Side-chain changes in a minibinder against nitrogen regulatory protein PII

The target was nitrogen regulatory protein PII from Trichococcus: MKEVTAIIRLNKVTETKQKLAAGGFPGFTCRKVFGRGKNPLIGRDFRETVGHSVLMPKRMFTIVTEDEHVENVIGILLAVNSTGQAGDGKIFVQTIAREYQVRRA

The starting design was a 93-residue minibinder: GIESIIPLMDDDGKPMVEVKLTEKAAKKILKRIVKEQKVDVSVDSTMEQALELGTAVIKIDGKRYVNVEKDGDDFELYIPLSLLNFDLKEAAN

Modelled complex:
């Protein structure tokens, strides 16, 4: 079992939710995150337009799925979120050693 | 009303804001933006999508978007500063 984590653009959140659900992955979590990317944040007007410590809003999706479905999840995420531009985000895959259902009866 | 306005930066390093506000204020602000930018979008339909899915997006042009997110009974708007040629607090009333 794997945990797939994706950090993506705000304007892609709606389509990402819809495409994941349509692809058979309706069970995900989505969090607000705020980041400072490694290149695009060094704009020529950054210091003159905005103060310091200004961040970029992003969204972090977490999808837990079986190993045989991981590549399908990644494919959906890339199809929606890849634009070829800096700031498209990143996808991380981690192995889940154990899972327990909190509901026990 | 408007609960908070927080400055942020978009993906291109351009200024934007997060606005936390009521549904009524969100509709008023979105209607103003859509009218001024001459975008063919129903604000009522956008708000319904945000209620159903937790999020919605209005495409302004090839580069700019307004994101709408549900936050409990309230909403958050993510708006490029270049779209705000008006006072947010005045428009929300």
């Amino acid at each position: 079992m794997k945990e797939v984590t994706a950090i993506i653009r705000l304007n892609k959140v709606t389509e990402t939710k819809q495409k994941l659900a349509a692809g058979g992955f309706p069970g995900f979590t989505c969090r607000k995150v705020f980041g400072r990317g490694k290149n695009p944040l060094i704009g020529r007007d950054f210091r003159e337009t905005v103060g310091h410590s200004v961040l970029m809003p992003k969204r972090m999706f977490t999808i837990v799925t079986e190993d045989e479905h991981v590549e399908n999840v990644i494919g959906i995420l890339l199809a929606v979120n890849s634009t070829g531009q800096a700031g498209d985000g990143k996808i991380f895959v981690q192995t889940i050693a154990r899972e327990y259902q909190v509901r026990r009866a | 009303g408007i609960e908070s306005i927080i400055p942020l930066m978009d993906d291109d390093g351009k200024p934007m804001v997060e606005v936390k506000l009521t549904e009524k204020a969100a509709k008023k602000i979105l209607k103003r933006i859509v009218k001024e930018q001459k975008v063919d979008v129903s604000v009522d339909s956008t708000m319904e999508q945000a209620l159903e899915l937790g999020t919605a997006v209005i495409k302004i042009d090839g580069k700019r978007y307004v994101n709408v997110e549900k936050d409990g009974d309230d909403f958050e708007l993510y708006i490029p500063l270049s779209l705000l040629n008006f006072d947010l607090k005045e428009a929300a009333n």

All structures and outcomes here were predicted by computation, and none was measured in an assay. Target residues are marked as such; all others are the binder's.

In the starting design's first strand, Met9 formed a backbone hydrogen bond with target Leu55, and Leu8 rested on target Phe34 and Pro57. Met16 and Tyr78 also met that proline. Asp11, Glu69 and Glu76 paired with basic target side chains, while Leu53, Thr55, Tyr65 and Asn67 lay along the target's helical stretch from Leu10 to Gln18.

1. Glutamine in place of Asp11, aspartate in place of Leu53 and proline in place of Tyr78 were predicted to be severely damaging. No reliable pose emerged. Glutamine could not keep the salt bridges to target Arg9 and Lys58, and proline suits strands poorly, so several causes were plausible.

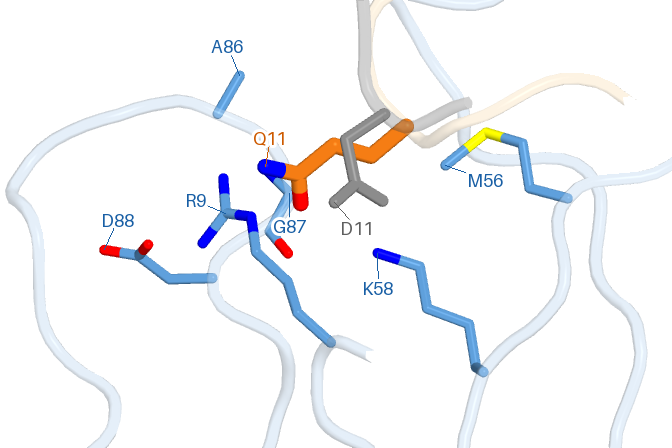
Glutamine in place of Asp11, laid onto the earlier pose near target Arg9 and Lys58, with the old side chain gray, the new orange and target residues blue. Throughout, dashed lines are the polar contacts of just the one model drawn; the discussion ignores those that don't recur across predictions.

2. With tyrosine in place of Met9 and histidine in place of Leu53, the design ranked lower than the start, and its placement was uncertain. Met9 had lain against target Val54, and Leu53 against target Gln18. Rigid, partly polar rings may have fitted less well than these flexible chains.

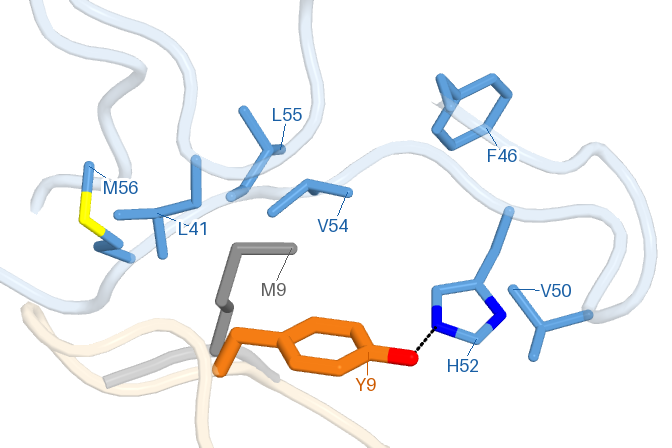
Tyrosine in place of Met9, with target Phe46, Val54 and Leu55.

3. Phenylalanine in place of Met16 and isoleucine in place of Ala56 were computed to be highly unfavorable. Met16, in the second strand, had leaned on target Pro57, while Ala56 had only grazed target Thr14. Added bulk may have crowded the interface, though there was no dependable model to show it.

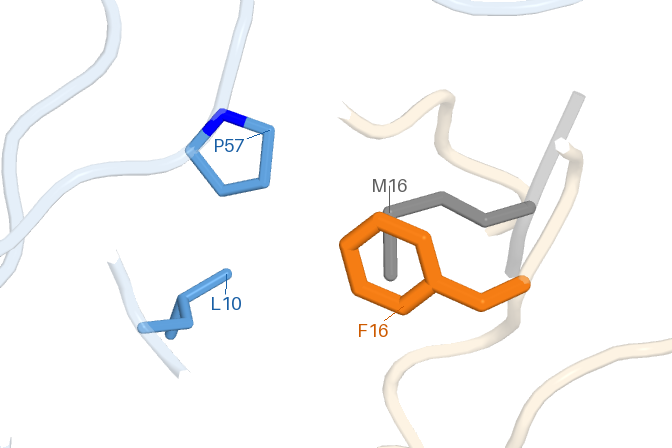
Phenylalanine in place of Met16, with target Leu10 and Pro57.

4. Glutamine in place of both Glu69 and Tyr78 was predicted to destabilize the complex greatly. From neighboring strands, both had held target Arg59, by a salt bridge and a hydrogen bond respectively. Losing the charge along with the ring that covered target Leu10 and Pro57 probably explained why the binder found no clear position.

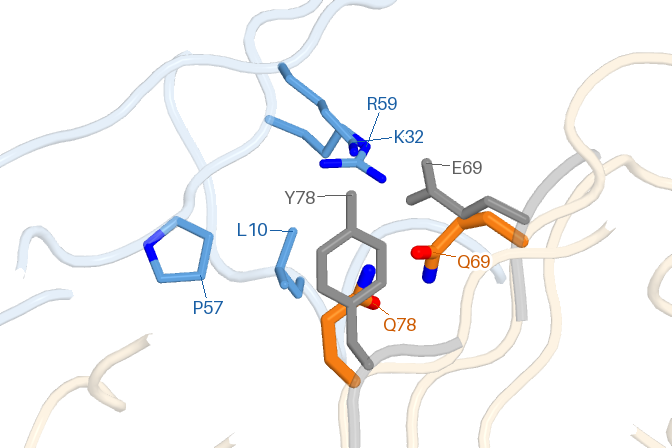
Glutamine in place of Glu69 and Tyr78, with target Leu10, Pro57 and Arg59.

5. Alanine in place of Asp10 and serine in place of Asp11 ranked lower, with the binding geometry unresolved. Asp10 had hardly reached target Met56, whereas Asp11 had bridged to target Arg9 and Lys58 from its loop. That made Asp11 the likelier loss, although the changes were not separated.

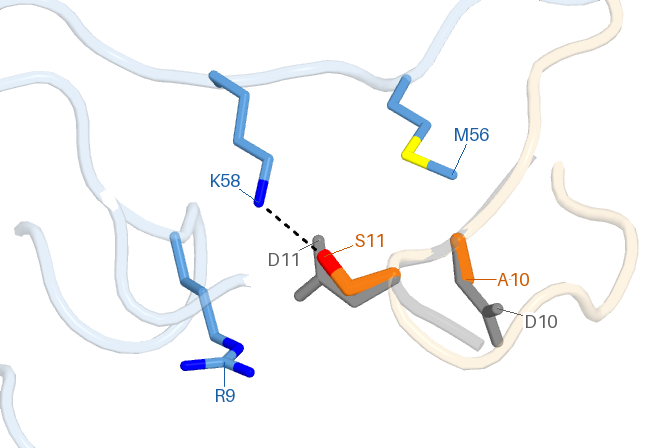
Alanine in place of Asp10 and serine in place of Asp11, with target Arg9, Met56 and Lys58.

6. Glutamate in place of Leu8, alanine in place of Val57 and aspartate in place of Glu76 ranked far lower. No convincing complex was modelled. A charge against hydrophobic target Phe34 and Pro57 would be costly to bury, and the shorter acid at 76 may have fallen short of target Lys32.

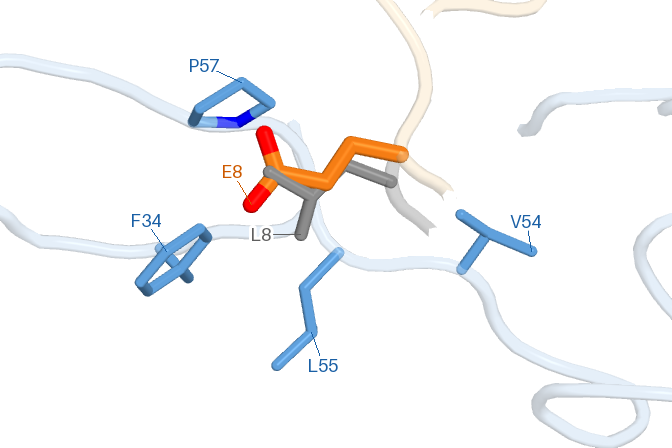
Glutamate in place of Leu8, with target Phe34 and Pro57.

7. Arginine in place of Tyr65 and tyrosine in place of Asp71 were computed to be unfavorable, leaving the pose in doubt. These fourth-strand changes removed a ring from target Asn11 and an acid from near target Lys32. A more positive binder may have suited this basic surface poorly.

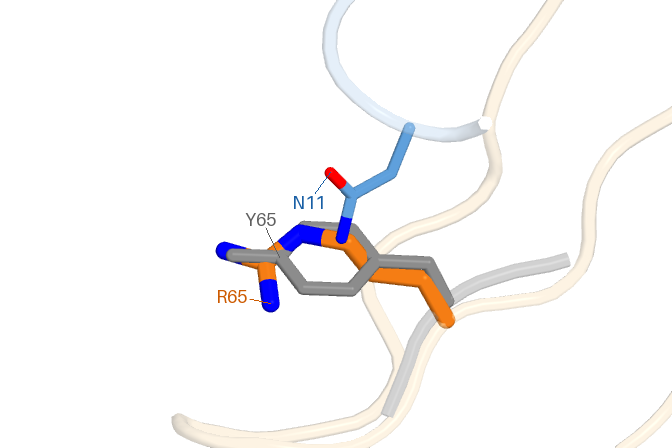
Arginine in place of Tyr65, with target Asn11.

8. Asparagine in place of Asp12 and phenylalanine in place of Leu53 were predicted to be tolerated, without gain, and were not kept. Phenylalanine only brushed target Lys17 and Gln18, where leucine had made a backbone hydrogen bond and a packing contact. New contact between Met9 and target Met56 perhaps compensated.

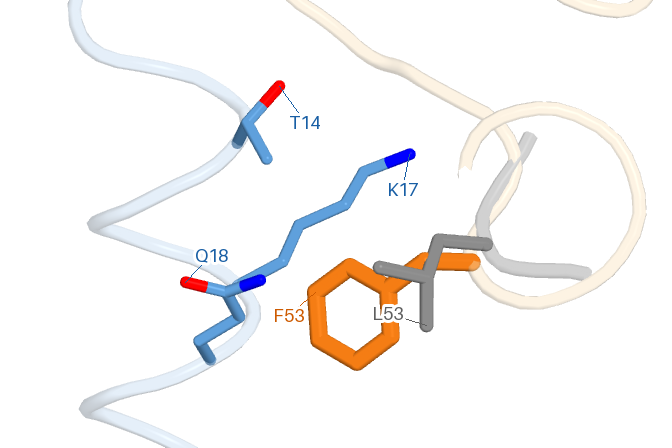
Phenylalanine in place of Leu53, with target Lys17 and Gln18.

9. Isoleucine in place of Pro7 and phenylalanine in place of Leu8 were predicted to be very damaging, and the binder could not be placed reliably. Pro7 had scarcely met the target, so one reading was that the spot beside target Phe34 and Pro57 needed leucine's shape as well as its hydrophobicity.

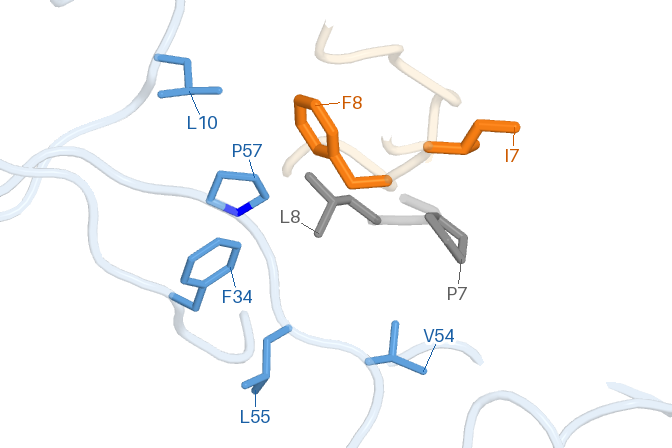
Isoleucine in place of Pro7 and phenylalanine in place of Leu8, with target Phe34, Val54 and Pro57.

10. Alanine in place of Pro7, isoleucine in place of Leu8 and glutamine in place of Glu69 ranked far lower, with no trustworthy pose. Isoleucine branches closer to the backbone than leucine and may have fitted target Phe34 badly, but losing the salt bridge to target Arg59 was an equally plausible cause.

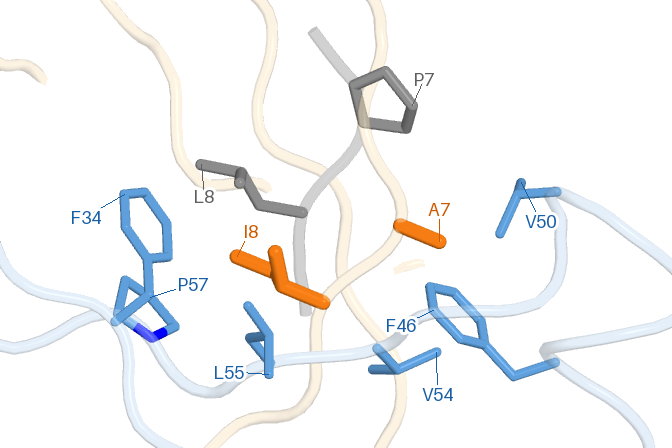
Alanine in place of Pro7 and isoleucine in place of Leu8, with target Phe34, Val54 and Pro57.

11. Phenylalanine in place of Tyr65 and aspartate in place of Glu69 ranked about level with the start and were not carried forward. The ring still met target Asn11 without its hydroxyl, and the shorter acid still paired with target Arg59, suggesting that ring and charge were what mattered. Elsewhere, some packing against target Lys17 and Gln18 was lost.

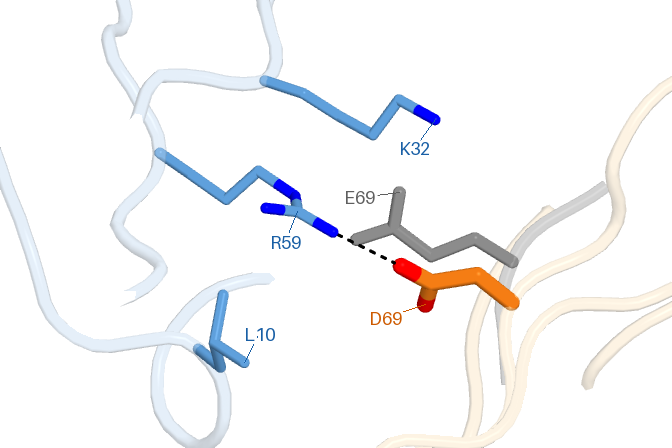
Aspartate in place of Glu69, with target Lys32 and Arg59.

12. Lysine in place of Leu51 and serine in place of Thr55 were predicted to be advantageous, and this became the best design so far. In the third strand, threonine had rested against target Val13, Thr14 and Lys17; serine instead hydrogen-bonded to the last two. Shedding a methyl group may have let the hydroxyl approach these polar partners. Position 51 made no lasting contact, though an indirect contribution remained possible.

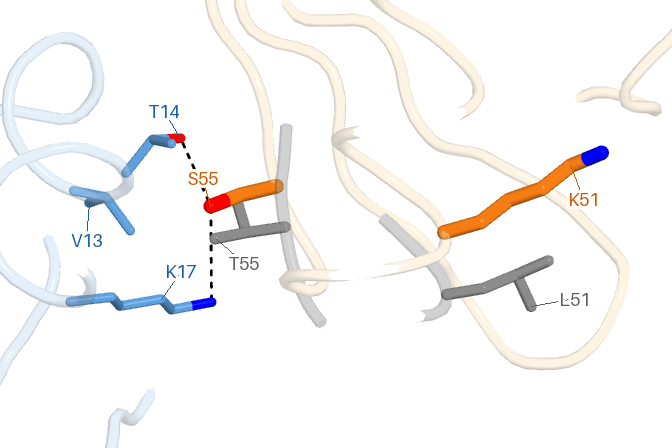
Serine in place of Thr55 and lysine in place of Leu51, with target Val13, Thr14 and Lys17.

13. Phenylalanine in place of Glu18 and aspartate in place of Leu81 ranked lower than that new design. Position 18 lost its faint touch on target Phe34, and Pro7 came away from target Val50. Loop position 81 had no steady target contact either way, so a charge there may have disturbed the binder itself.

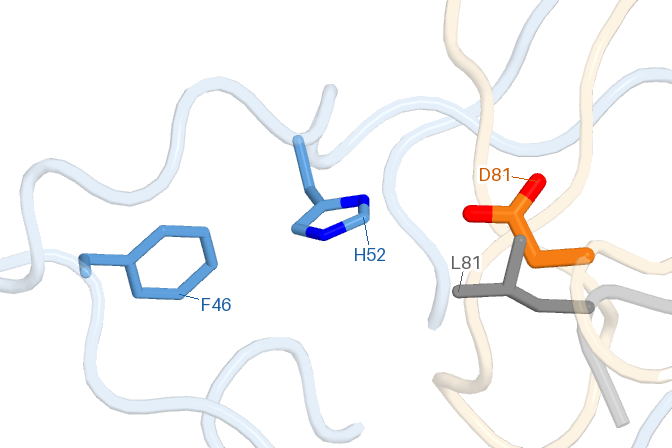
Aspartate in place of Leu81, with target Phe46 and His52.

14. Aspartate in place of Pro7, alanine in place of Val57 and isoleucine in place of Leu81 were predicted to destabilize the complex. Aspartate gave up proline's nonpolar contact with target Val50. Alanine still reached target Asn11, but hydrogen bonds from Ser55 to target Lys17 and from Ala56 to target Thr14 disappeared, probably adding to the cost.

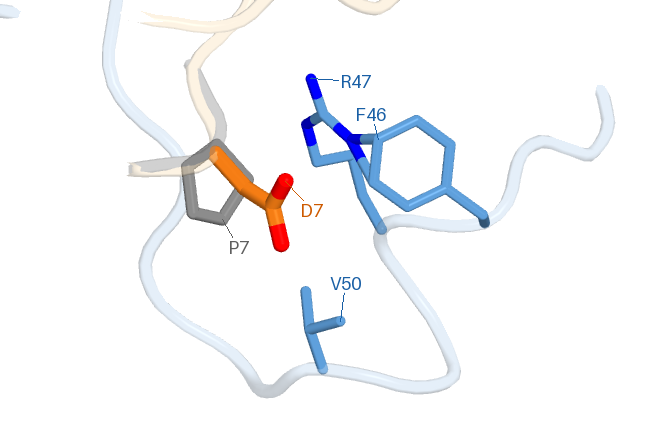
Aspartate in place of Pro7, with target Phe46, Arg47 and Val50.

15. Leucine in place of Val57 and aspartate in place of Phe86 were computed to be favorable, and both were kept. Leucine lay against target Asn11 as valine had, and Met9 gained contact with target Met56. The longer chain may have filled the space better, but position 86, in the third helix and without steady target contact, could also have contributed.

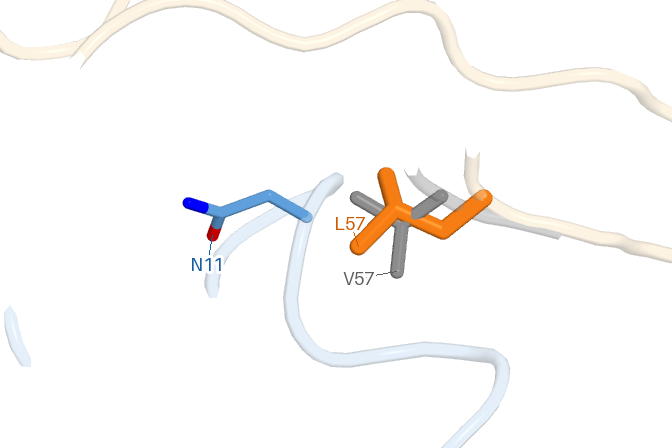
Leucine in place of Val57, with target Asn11.

16. Glutamine in place of Glu18, isoleucine in place of Leu53 and phenylalanine in place of Leu81 ranked higher and were carried forward. In the second helix, isoleucine preserved the backbone hydrogen bond to target Lys17 and the contact with target Gln18. Binder Gln18 only skimmed target Phe34, and Phe81 made no steady contact. Apart from Tyr65 newly meeting target Leu10, the contacts explained little of the gain.

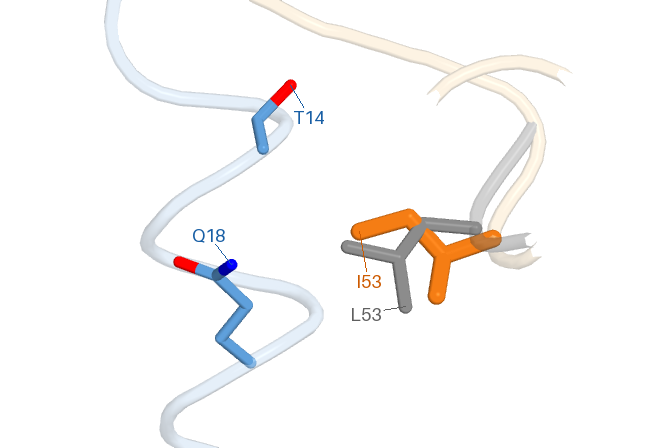
Isoleucine in place of Leu53, with target Thr14 and Gln18.

17. Glycine in place of Asp11 and leucine in place of Tyr78 ranked far lower than the best design so far. Glycine lost the salt bridges to target Arg9 and Lys58, although Asp12 took over the arginine. Leucine lost the hydrogen bond to target Arg59 and most of tyrosine's packing. Leu8 also left target Phe34 and Pro57, suggesting that the hydrophobic center had loosened.

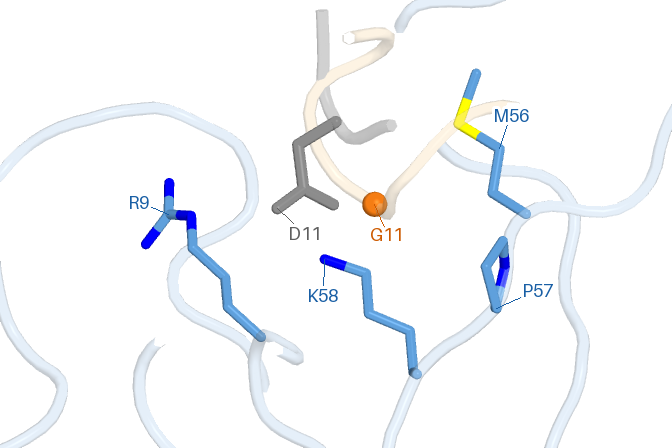
Glycine in place of Asp11, with target Arg9 and Lys58.

18. Glutamine in place of Gly13 and asparagine in place of Gln49 were computed to be unfavorable. Both positions had touched the target only lightly, with Gly13 near target Ile42, Gly43 and Phe46. Met9 lost its contacts with target Phe46 and Arg47, perhaps because a side chain at 13 nudged that region away.

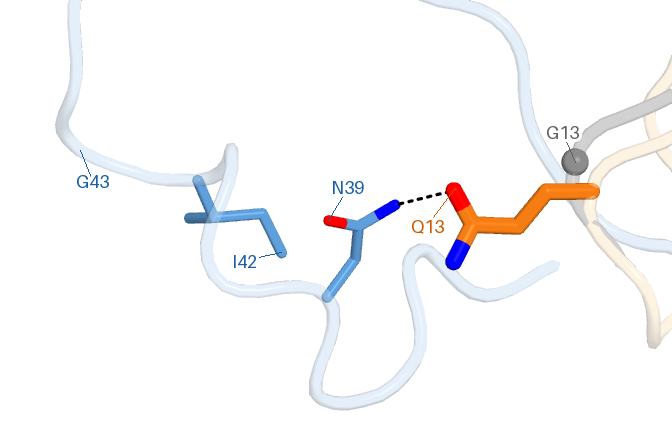
Glutamine in place of Gly13, with target Asn39, Ile42 and Gly43.

19. Methionine in place of Glu69 and glutamine in place of Glu76 were predicted to be strongly damaging, and no credible pose remained. Neutral side chains could not maintain the salt bridges to target Arg59 and Lys32, which had probably helped to orient the binder's sheet.

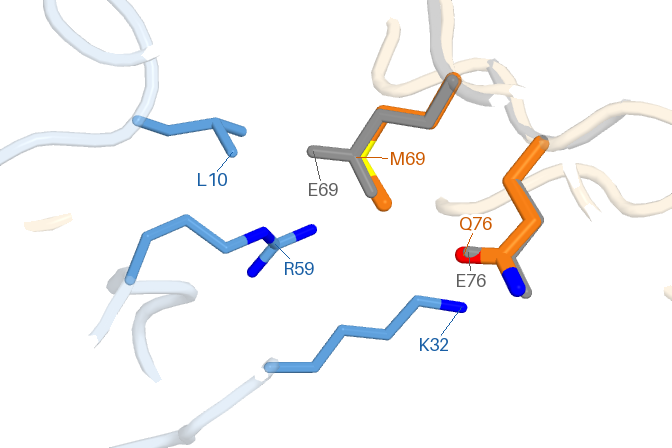
Methionine in place of Glu69 and glutamine in place of Glu76, laid onto the earlier pose near target Lys32 and Arg59.

The best design overall came from trial 16: GIESIIPLMDDDGKPMVQVKLTEKAAKKILKRIVKEQKVDVSVDSTMEQAKEIGSALIKIDGKRYVNVEKDGDDFELYIPFSLLNDDLKEAAN

It carried Gln18, Lys51, Ile53, Ser55, Leu57, Phe81 and Asp86, ranked far higher than the start, and had a confidently predicted interface.

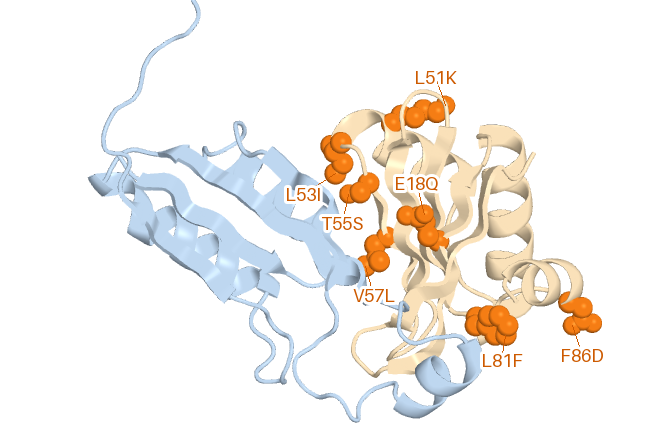
The final complex, with the target pale blue, the binder pale orange and side chains that differ from the start as orange spheres.

The predictions favored a hydrophobic center flanked by acids. At the center, Leu8, Met16 and Tyr78 surrounded target Pro57, with the tyrosine also hydrogen-bonding to target Arg59. Flexible Met9 lay among target Phe46, Arg47, Val54 and Met56 while its backbone paired with target Leu55. Around these, the preferred designs kept acids at 11 for target Arg9 and Lys58, at 76 for target Lys32, and at 69, where aspartate also served, for target Arg59. Along the target's helix, they had a small hydroxyl at 55, aliphatic chains at 53 and 57, and an aromatic ring at 65.

Because changes always came in groups, each single-residue preference remained an inference. With that limit, the predictions argued against neutralizing the interface acids, replacing Leu8 or Tyr78, and adding bulk at positions 13, 16 or 56.